The target was the chaperone modulator CbpM from Flavobacteriaceae.

Target sequence: MTTSYNIKVSTFCNSHGIATSLLDSLVEYELVHIEVIESEPYLAQEELPKVEKLIRLHQDMGINPEGIQAIDHLLNRVIDLQKEVHNLKSRLNRYDS

Starting antibody Fv, with VH and VL each numbered sequentially: VH: EVKLVESGEGLVKPGGSLKLSCAASGFTFLVASMSWVRQTPEKRLDWVAYILPLSGTGYYADTVKGRFTISRDNARNTLYLQMSSLKSEDTAMYYCTRIRLLKNNIVFDVWGTGTTVTVSS VL: DIVMTQSQKFMSTSVGDRVSVTCKASQNIGSALAWYQQKSGQSPKVVIYSASNRASGVPDRFTGSGSGTDFTLTISNVQSEDLAEYFCHQRNGHIHTFGGGTKLEIK

Predicted complex (target, then binder):
């Protein structure tokens, strides 16, 4: 049995000094996923880096959840374009060989 | 099957109070944003309030702010609307709804059958 | 608050016709616009989301278009079961608003 690496939502929000309602908004916009274990909400460990980044956009830059959604969408577009550039460069290297 | 069933219908006088309930089933209520939407006798749809699942924070239409309180009991999968200082313009069919994001649009993707509130002297 | 205006309160049409329901937002809302159908005695249900995407189970004859402030729900080849009232809806911040509704009548 693999050990689940989850943190309770309440613990996460307390440790970061954020209102739980901010995390609620991120969940509503499907930027963060919550697992329910024994009727309690948890964040998966693998989501923590993303969640922490999104929280910093709010805390440090004052960006509201709607703006965070737009930023996340744009970042995913950039990542997709970077992958396409890498793929195209690989295809070009095949012709140079 | 996703299902929402409202209850608490009533006839009340202006200034009165009434509490509506909504029983939810077929989805994970604990992580769902929930809302009340009402339909007036003229068939106009008015959003009333919605509530976030983790914090329980409620947001209200200006027309009901200070008079209505939305709440939830996650252990019982139940949404509530406590109505106070009722006015004749609060007369409507009240629907319990679930909020979802579909693509980039926040929508009411599930609606209950509705419960009637009548405010008259 | 963003006011949603549906200028046509009633529309009359015949089976097989094409009809368009319009909705205007008082501010630019991009494509974040939903359409709901409500048949007599029933609760509303979403038929179009994000201006142009059909909800599950909605026939291809329903199409949504528009962006910014002007939106249209078009029903091609109208069927008798399309007799309903149609509402547009948006959320900006924490505030939801609906259009006044357009009742489609089938002759």
């Amino acid at each position: 049995m693999t050990t689940s690496y989850n943190i309770k939502v309440s613990t996460f929000c307390n440790s970061h000094g954020i209102a739980t309602s901010l995390l609620d908004s991120l969940v509503e916009y499907e930027l963060v996923h919550i697992e329910v274990i024994e009727s309690e909400p948890y964040l998966a460990q693998e989501e923590l880096p993303k969640v922490e980044k999104l929280i910093r956009l709010h805390q440090d830059m004052g960006i509201n959840p709607e703006g965070i959604q737009a930023i996340d969408h744009l970042l995913n577009r950039v990542i997709d374009l970077q992958k396409e550039v890498h793929n195209l460069k690989s295809r070009l290297n095949r012709y140079d060989s | 099957e996703v299902k929402l069933v409202e209850s608490g219908e009533g006839l009340v006088k202006p200034g009165g109070s009434l509490k509506l309930s909504c029983a939810a089933s077929g989805f994970t209520f604990l992580v769902a944003s929930m809302s009340w939407v009402r339909q007036t006798p003229e068939k106009r749809l008015d959003w009333v309030a919605y509530i976030l699942p983790l914090s329980g924070t409620g947001y209200y239409a200006d027309t009901v702010k200070g008079r209505f309180t939305i709440s939830r009991d996650n252990a019982r999968n139940t949404l509530y609307l406590q109505m106070s200082s009722l006015k004749s313009e609060d007369t409507a069919m009240y629907y319990c709804t679930r909020i979802r994001l579909l693509k980039n649009n926040i929508v009411f993707d599930v609606w209950g059958t509705g419960t009637t509130v009548t405010v008259s002297s | 608050d963003i006011v949603m205006t549906q200028s046509q309160k009633f529309m009359s049409t015949s089976v097989g016709d094409r009809v368009s329901v319009t909705c205007k937002a008082s501010q630019n809302i991009g494509s974040a616009l939903a359409w709901y159908q409500q048949k007599s005695g029933q609760s509303p249900k979403v038929v179009i989301y994000s201006a142009s995407n059909r909800a599950s189970g909605v026939p291809d004859r329903f199409t949504g278009s528009g962006s910014g402030t002007d939106f249209t729900l078009t029903i091609s080849n109208v069927q008798s079961e399309d007799l309903a009232e149609y509402f547009c809806h948006q959320r900006n911040g924490h505030i939801h608003t609906f259009g006044g509704g357009t009742k489609l009548e089938i002759k």

All structures and binding effects here were predicted from computer models, not measured.

## Design 1: VL R91Y

Consider VL R91Y in CDR-L3, where arginine formed a salt bridge with target E28 and a hydrogen bond to target Y29. Relative to the starting design, our first template, predicted affinity fell sharply. No reliable pose emerged, possibly because neutral tyrosine could not pair with the glutamate's charge.

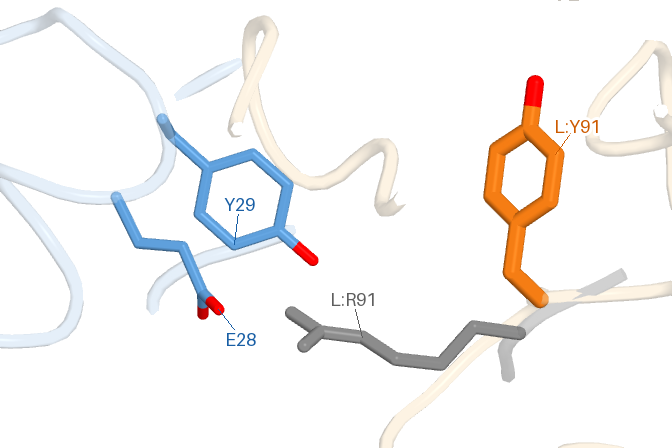
VL R91Y overlaid on the template's pose near target E28 and Y29, with the old side chain gray, the new one orange and target residues blue. The close-ups each come from a single predicted structure, whose polar contacts are dashed; a bond that most other predictions lack is treated as absent in the text.

## Design 2: VH I99K

VH I99K replaced a CDR-H3 isoleucine that only grazed target E28. The way I read the prediction, it was a non-event for binding, and the template stayed. Lysine formed a salt bridge with that glutamate while VL R91 lost its own, so one pairing probably just displaced the other.

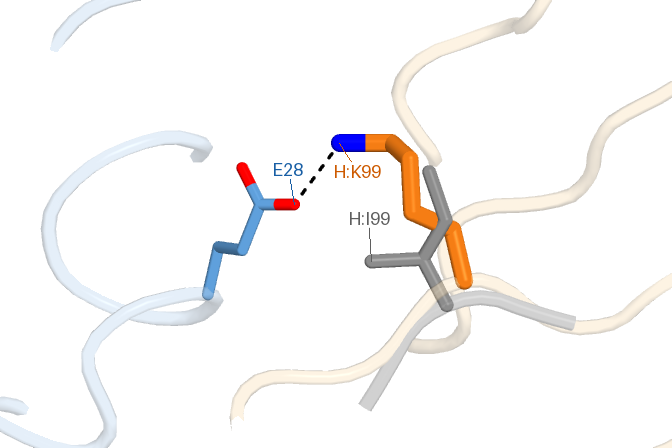
VH I99K beside target E28.

## Design 3: VH L54V

VH L54V shortened a CDR-H2 leucine that rested against target L23, D24, I34 and P41, its backbone hydrogen-bonded to D24. Against the template, it likely lost heavily on binding. The model found no convincing pose. Valine may have been too short for this largely hydrophobic patch.

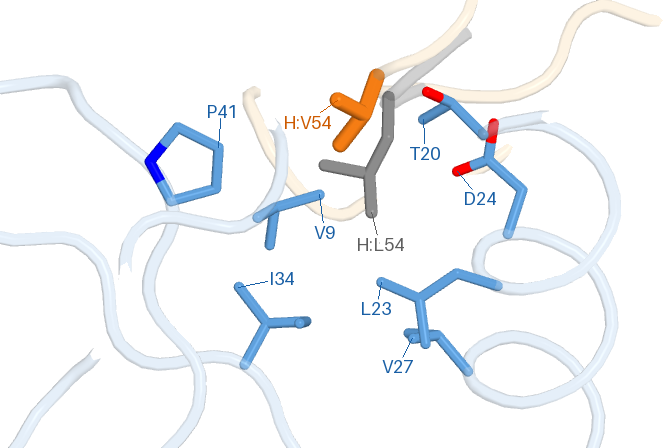
VH L54V overlaid on the template's pose among target L23, D24, I34 and P41.

## Design 4: VH V31I

VH V31I enlarged a CDR-H1 valine that leaned on target I34. In terms of predicted binding, it was an improvement and became the template. Isoleucine touched the same residue, so the contacts alone did not explain the gain, though its extra carbon may have made a snugger hydrophobic fit.

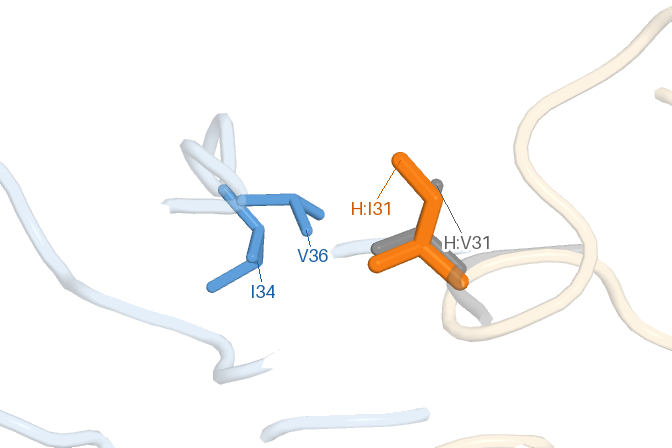
VH V31I near target I34 and V36.

## Design 5: VH L54Y

VH L54Y put an aromatic ring in place of the leucine nestled among target L23, D24, I34 and P41. With it, the binder was expected to bind far less avidly, and its pose was uncertain. Since smaller valine had also fared badly, the site seemed to need leucine's size and shape.

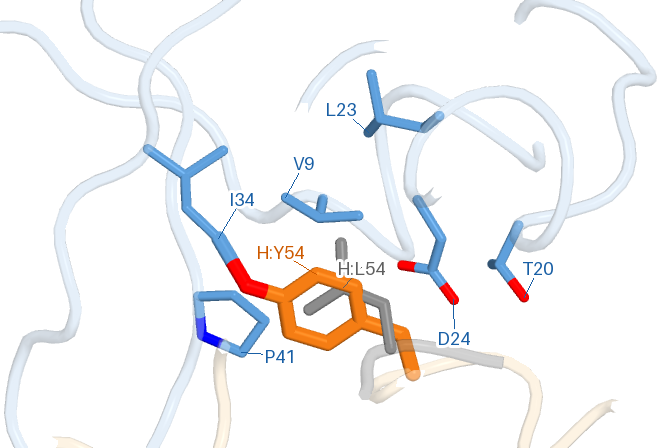
VH L54Y among target L23, D24, I34 and P41.

## Design 6: VH I31F

Consider VH I31F, replacing the newly installed isoleucine that contacted target I34. Predicted affinity dropped far below the template's, and no dependable pose remained. There had apparently been room for one more carbon than valine, but perhaps not for a rigid ring.

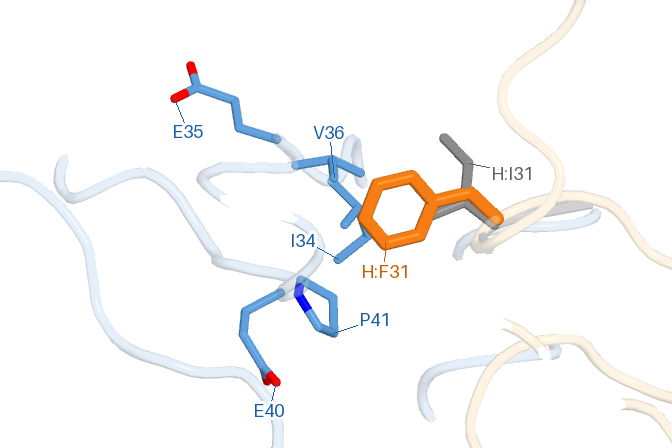
VH I31F overlaid on the template's pose near target I34, V36 and P41.

## Design 7: VL R91L

VL R91L put leucine in place of the arginine bonded to target E28 and Y29. As I read the model, this was a large loss for binding. The complex had no trustworthy pose. Leucine offers neither a charge nor a side-chain hydrogen bond donor, which likely left the glutamate short of a partner.

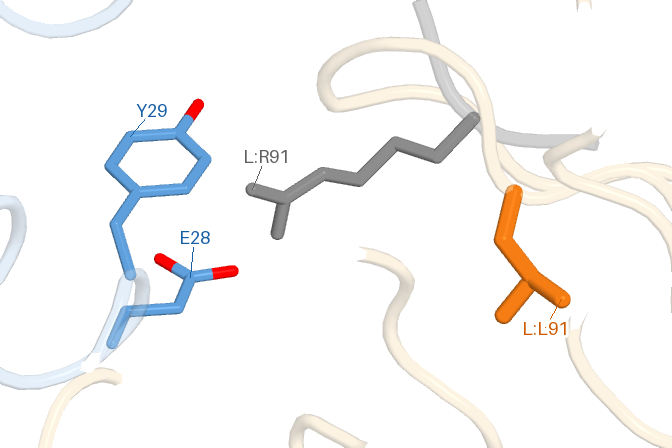
VL R91L near target E28 and Y29.

## Design 8: VH L54T

VH L54T brought a small polar residue to the leucine's seat against target L23, D24, I34 and P41. Against the template, it was predicted to lose badly on binding. No clear pose was found. Threonine has valine's short, branched shape plus a hydroxyl, probably a poor match for these greasy neighbors.

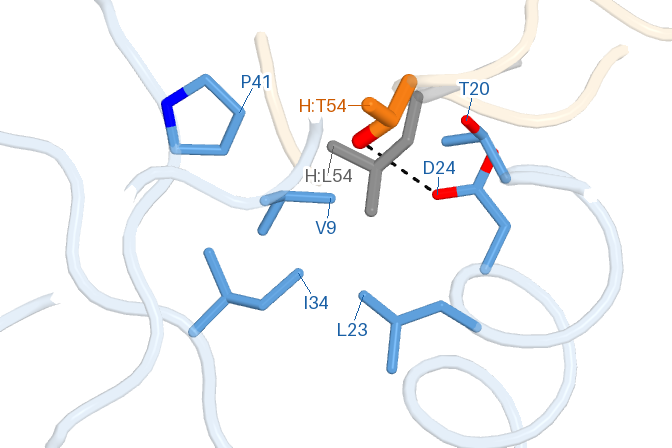
VH L54T among target L23, D24, I34 and P41.

## Design 9: VH L101F

VH L101F replaced a CDR-H3 leucine lying against target Y29 and E30. In terms of computed binding, it was a step forward and became the template. Phenylalanine kept target Y29 and traded E30 for Q69. VH I106 also picked up target Y29, while VH L54 slipped off target L23. The broad ring plausibly made a better partner for the tyrosine.

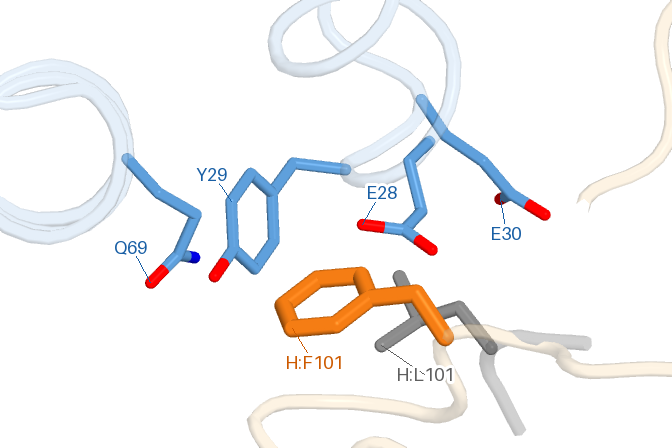
VH L101F near target Y29, E30 and Q69.

## Design 10: VH R100L

VH R100L replaced a CDR-H3 arginine that just brushed target E30. With it, the binder was predicted to bind less avidly than the template. Leucine made no lasting target contact, and VH I106 lost target Y29, although VH L54 regained target L23. The arginine may have supported the loop or attracted the acidic surface from a distance.

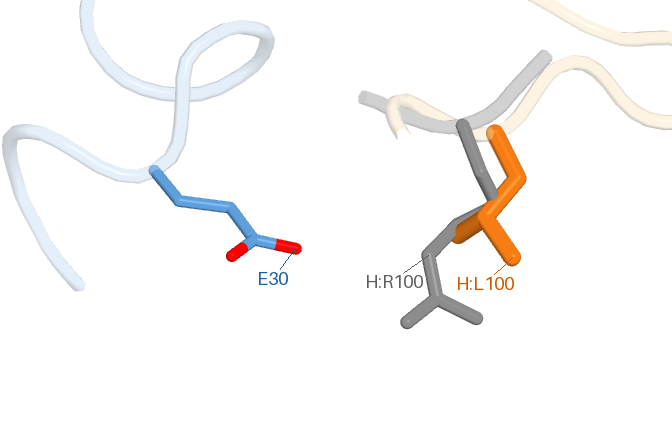
VH R100L near target E30.

## Design 11: VH S55D

Consider VH S55D in CDR-H2, where serine sat against target T20 and S21 and hydrogen-bonded to target D24 through both backbone and side chain. Relative to the template, modelled affinity was much lower. Aspartate kept only a faint touch on D24, probably repelled by its like charge. VH L30 also lost target S39, and a new hydrogen bond from VH N104 to target Q69 did not compensate.

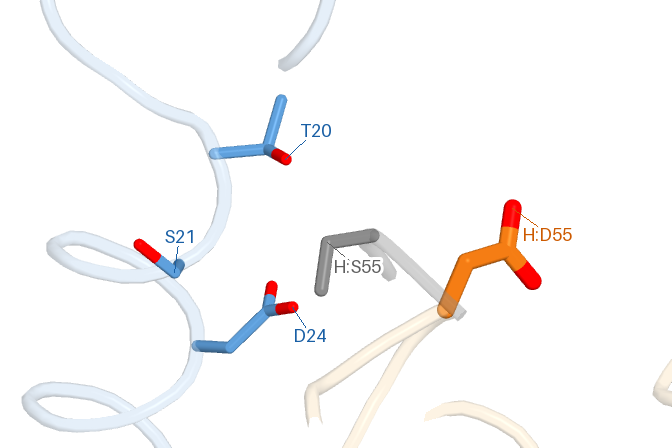
VH S55D near target T20, S21 and D24.

## Design 12: VL R91P

VL R91P swapped proline for the arginine that held target E28 and Y29. To my eye, the prediction showed a major loss for binding, with no credible pose. Like tyrosine and leucine, proline removed the positive charge, and it may also have distorted the loop.

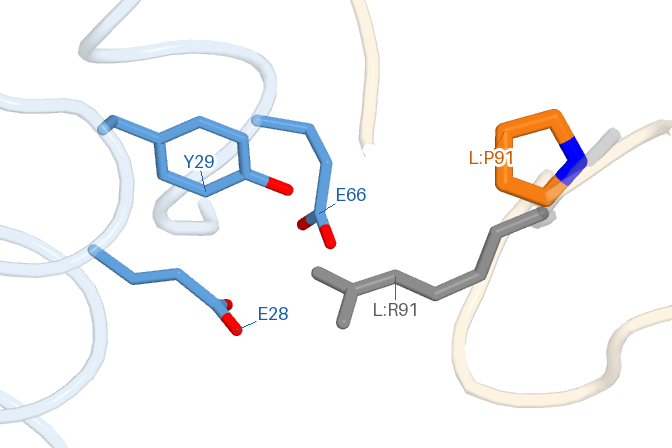
VL R91P overlaid on the template's pose near target E28, Y29 and E66.

## Design 13: VH L52F

VH L52F enlarged a CDR-H2 leucine resting on target S21 and D24. Against the template, it likely won on binding, and it was carried forward. Phenylalanine kept those contacts and reached target S25, while VH L54 touched target L23 again. The small serines on this helix probably left room for a ring to cover more surface.

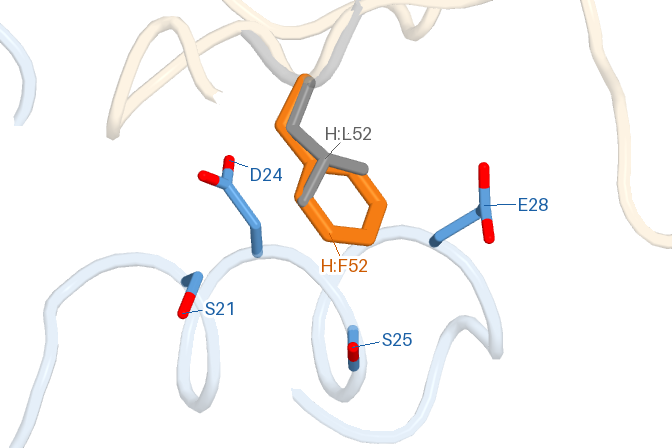
VH L52F near target S21, D24, S25 and E28.

## Design 14: VH F101R

VH F101R replaced the ring lying against target Y29 and Q69. In terms of predicted binding, it was a step backward from the template. Arginine still touched Y29 and hydrogen-bonded to Q69, but the hydrogen bonds from VH S33 to target E28 and from VL R91 to target Y29 disappeared. The new bond seemingly could not repay that disruption and the loss of the ring.

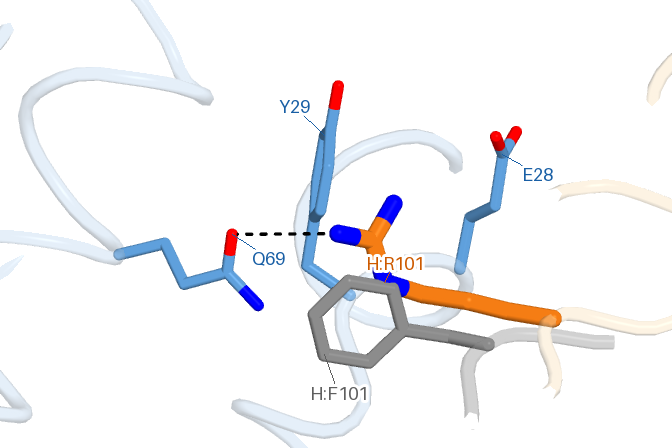
VH F101R near target E28, Y29 and Q69.

## Design 15: VH L54N

VH L54N replaced the leucine that now contacted target L23, D24 and P41. With it, the binder was expected to bind much less avidly, and no firm pose emerged. Asparagine roughly resembles leucine in shape but is polar, suggesting that hydrophobicity mattered here as well as fit.

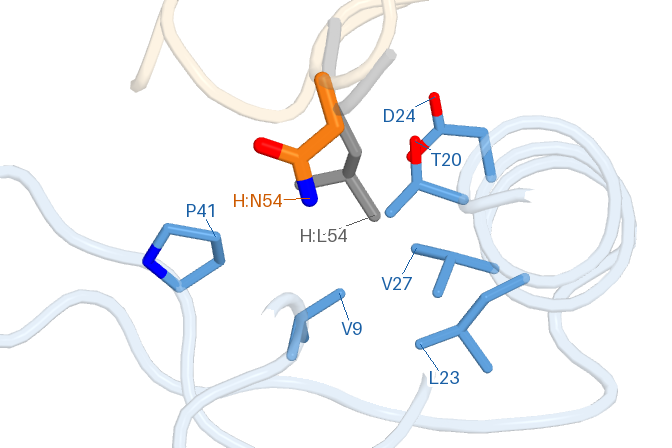
VH L54N among target L23, D24 and P41.

## Design 16: VH S55Q

Consider VH S55Q, lengthening the serine that touched target T20 and S21 and hydrogen-bonded to target D24. Predicted affinity fell well below the template's. Glutamine only skimmed D24, and the surrounding contacts shifted: VH L30, F52 and L54 lost target S39, S21 and L23, respectively, while VH S33 and F52 settled against target E28 and VH P53 against target V27. Since glutamine is neutral, charge was probably not aspartate's only problem, and the site appeared to need serine's compact hydroxyl.

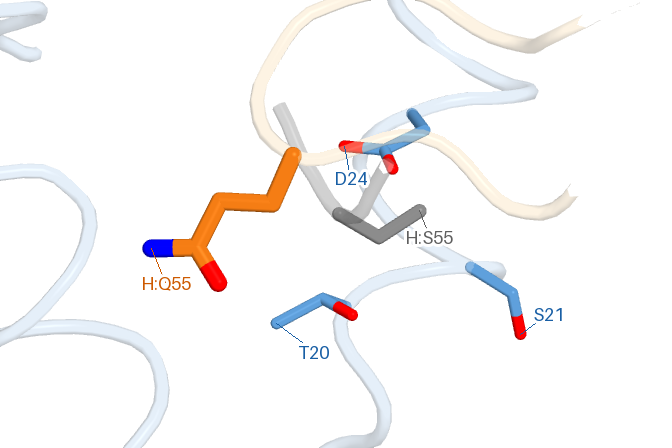
VH S55Q near target T20, S21 and D24.

## What the target wants

The best design was Design 13, carrying VH V31I+L52F+L101F. It had a confidently modelled interface and was predicted to bind far better than the start.

Final sequence: VH: EVKLVESGEGLVKPGGSLKLSCAASGFTFLIASMSWVRQTPEKRLDWVAYIFPLSGTGYYADTVKGRFTISRDNARNTLYLQMSSLKSEDTAMYYCTRIRFLKNNIVFDVWGTGTTVTVSS VL: DIVMTQSQKFMSTSVGDRVSVTCKASQNIGSALAWYQQKSGQSPKVVIYSASNRASGVPDRFTGSGSGTDFTLTISNVQSEDLAEYFCHQRNGHIHTFGGGTKLEIK

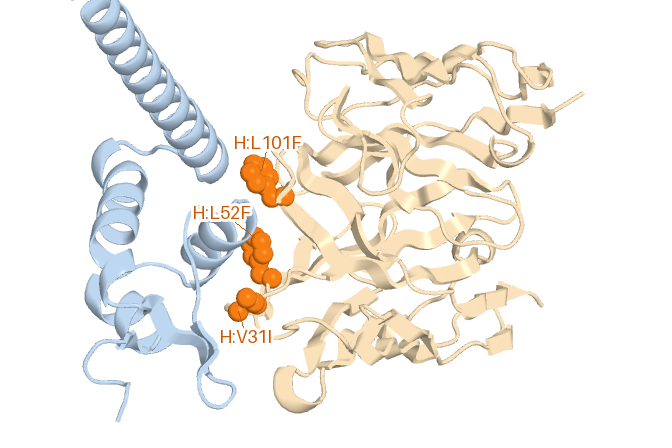
The final complex, with the target pale blue, the binder pale orange and side chains that differ from the start as orange spheres.

The predictions favored keeping the existing anchors: positively charged VL R91 at target E28 and Y29, small VH S55 hydrogen-bonded to target D24, and hydrophobic VH L54 against target L23, D24 and P41. VH S33 also hydrogen-bonded to target E28, and VH T28 and L30 covered target V36, though these positions were never varied.

Predicted gains came from larger hydrophobic side chains beside those anchors: isoleucine at VH 31 against target I34, phenylalanine at VH 52 along target S21, D24 and S25, and phenylalanine at VH 101 against target Y29 and Q69.

The models argued against removing the arginine at VL 91 or VH 100, a smaller, aromatic or polar residue at VH 54, an acidic or longer one at VH 55, phenylalanine at VH 31, and trading the ring at VH 101 for arginine. Offering target E28 another positive partner at VH 99 brought no predicted benefit.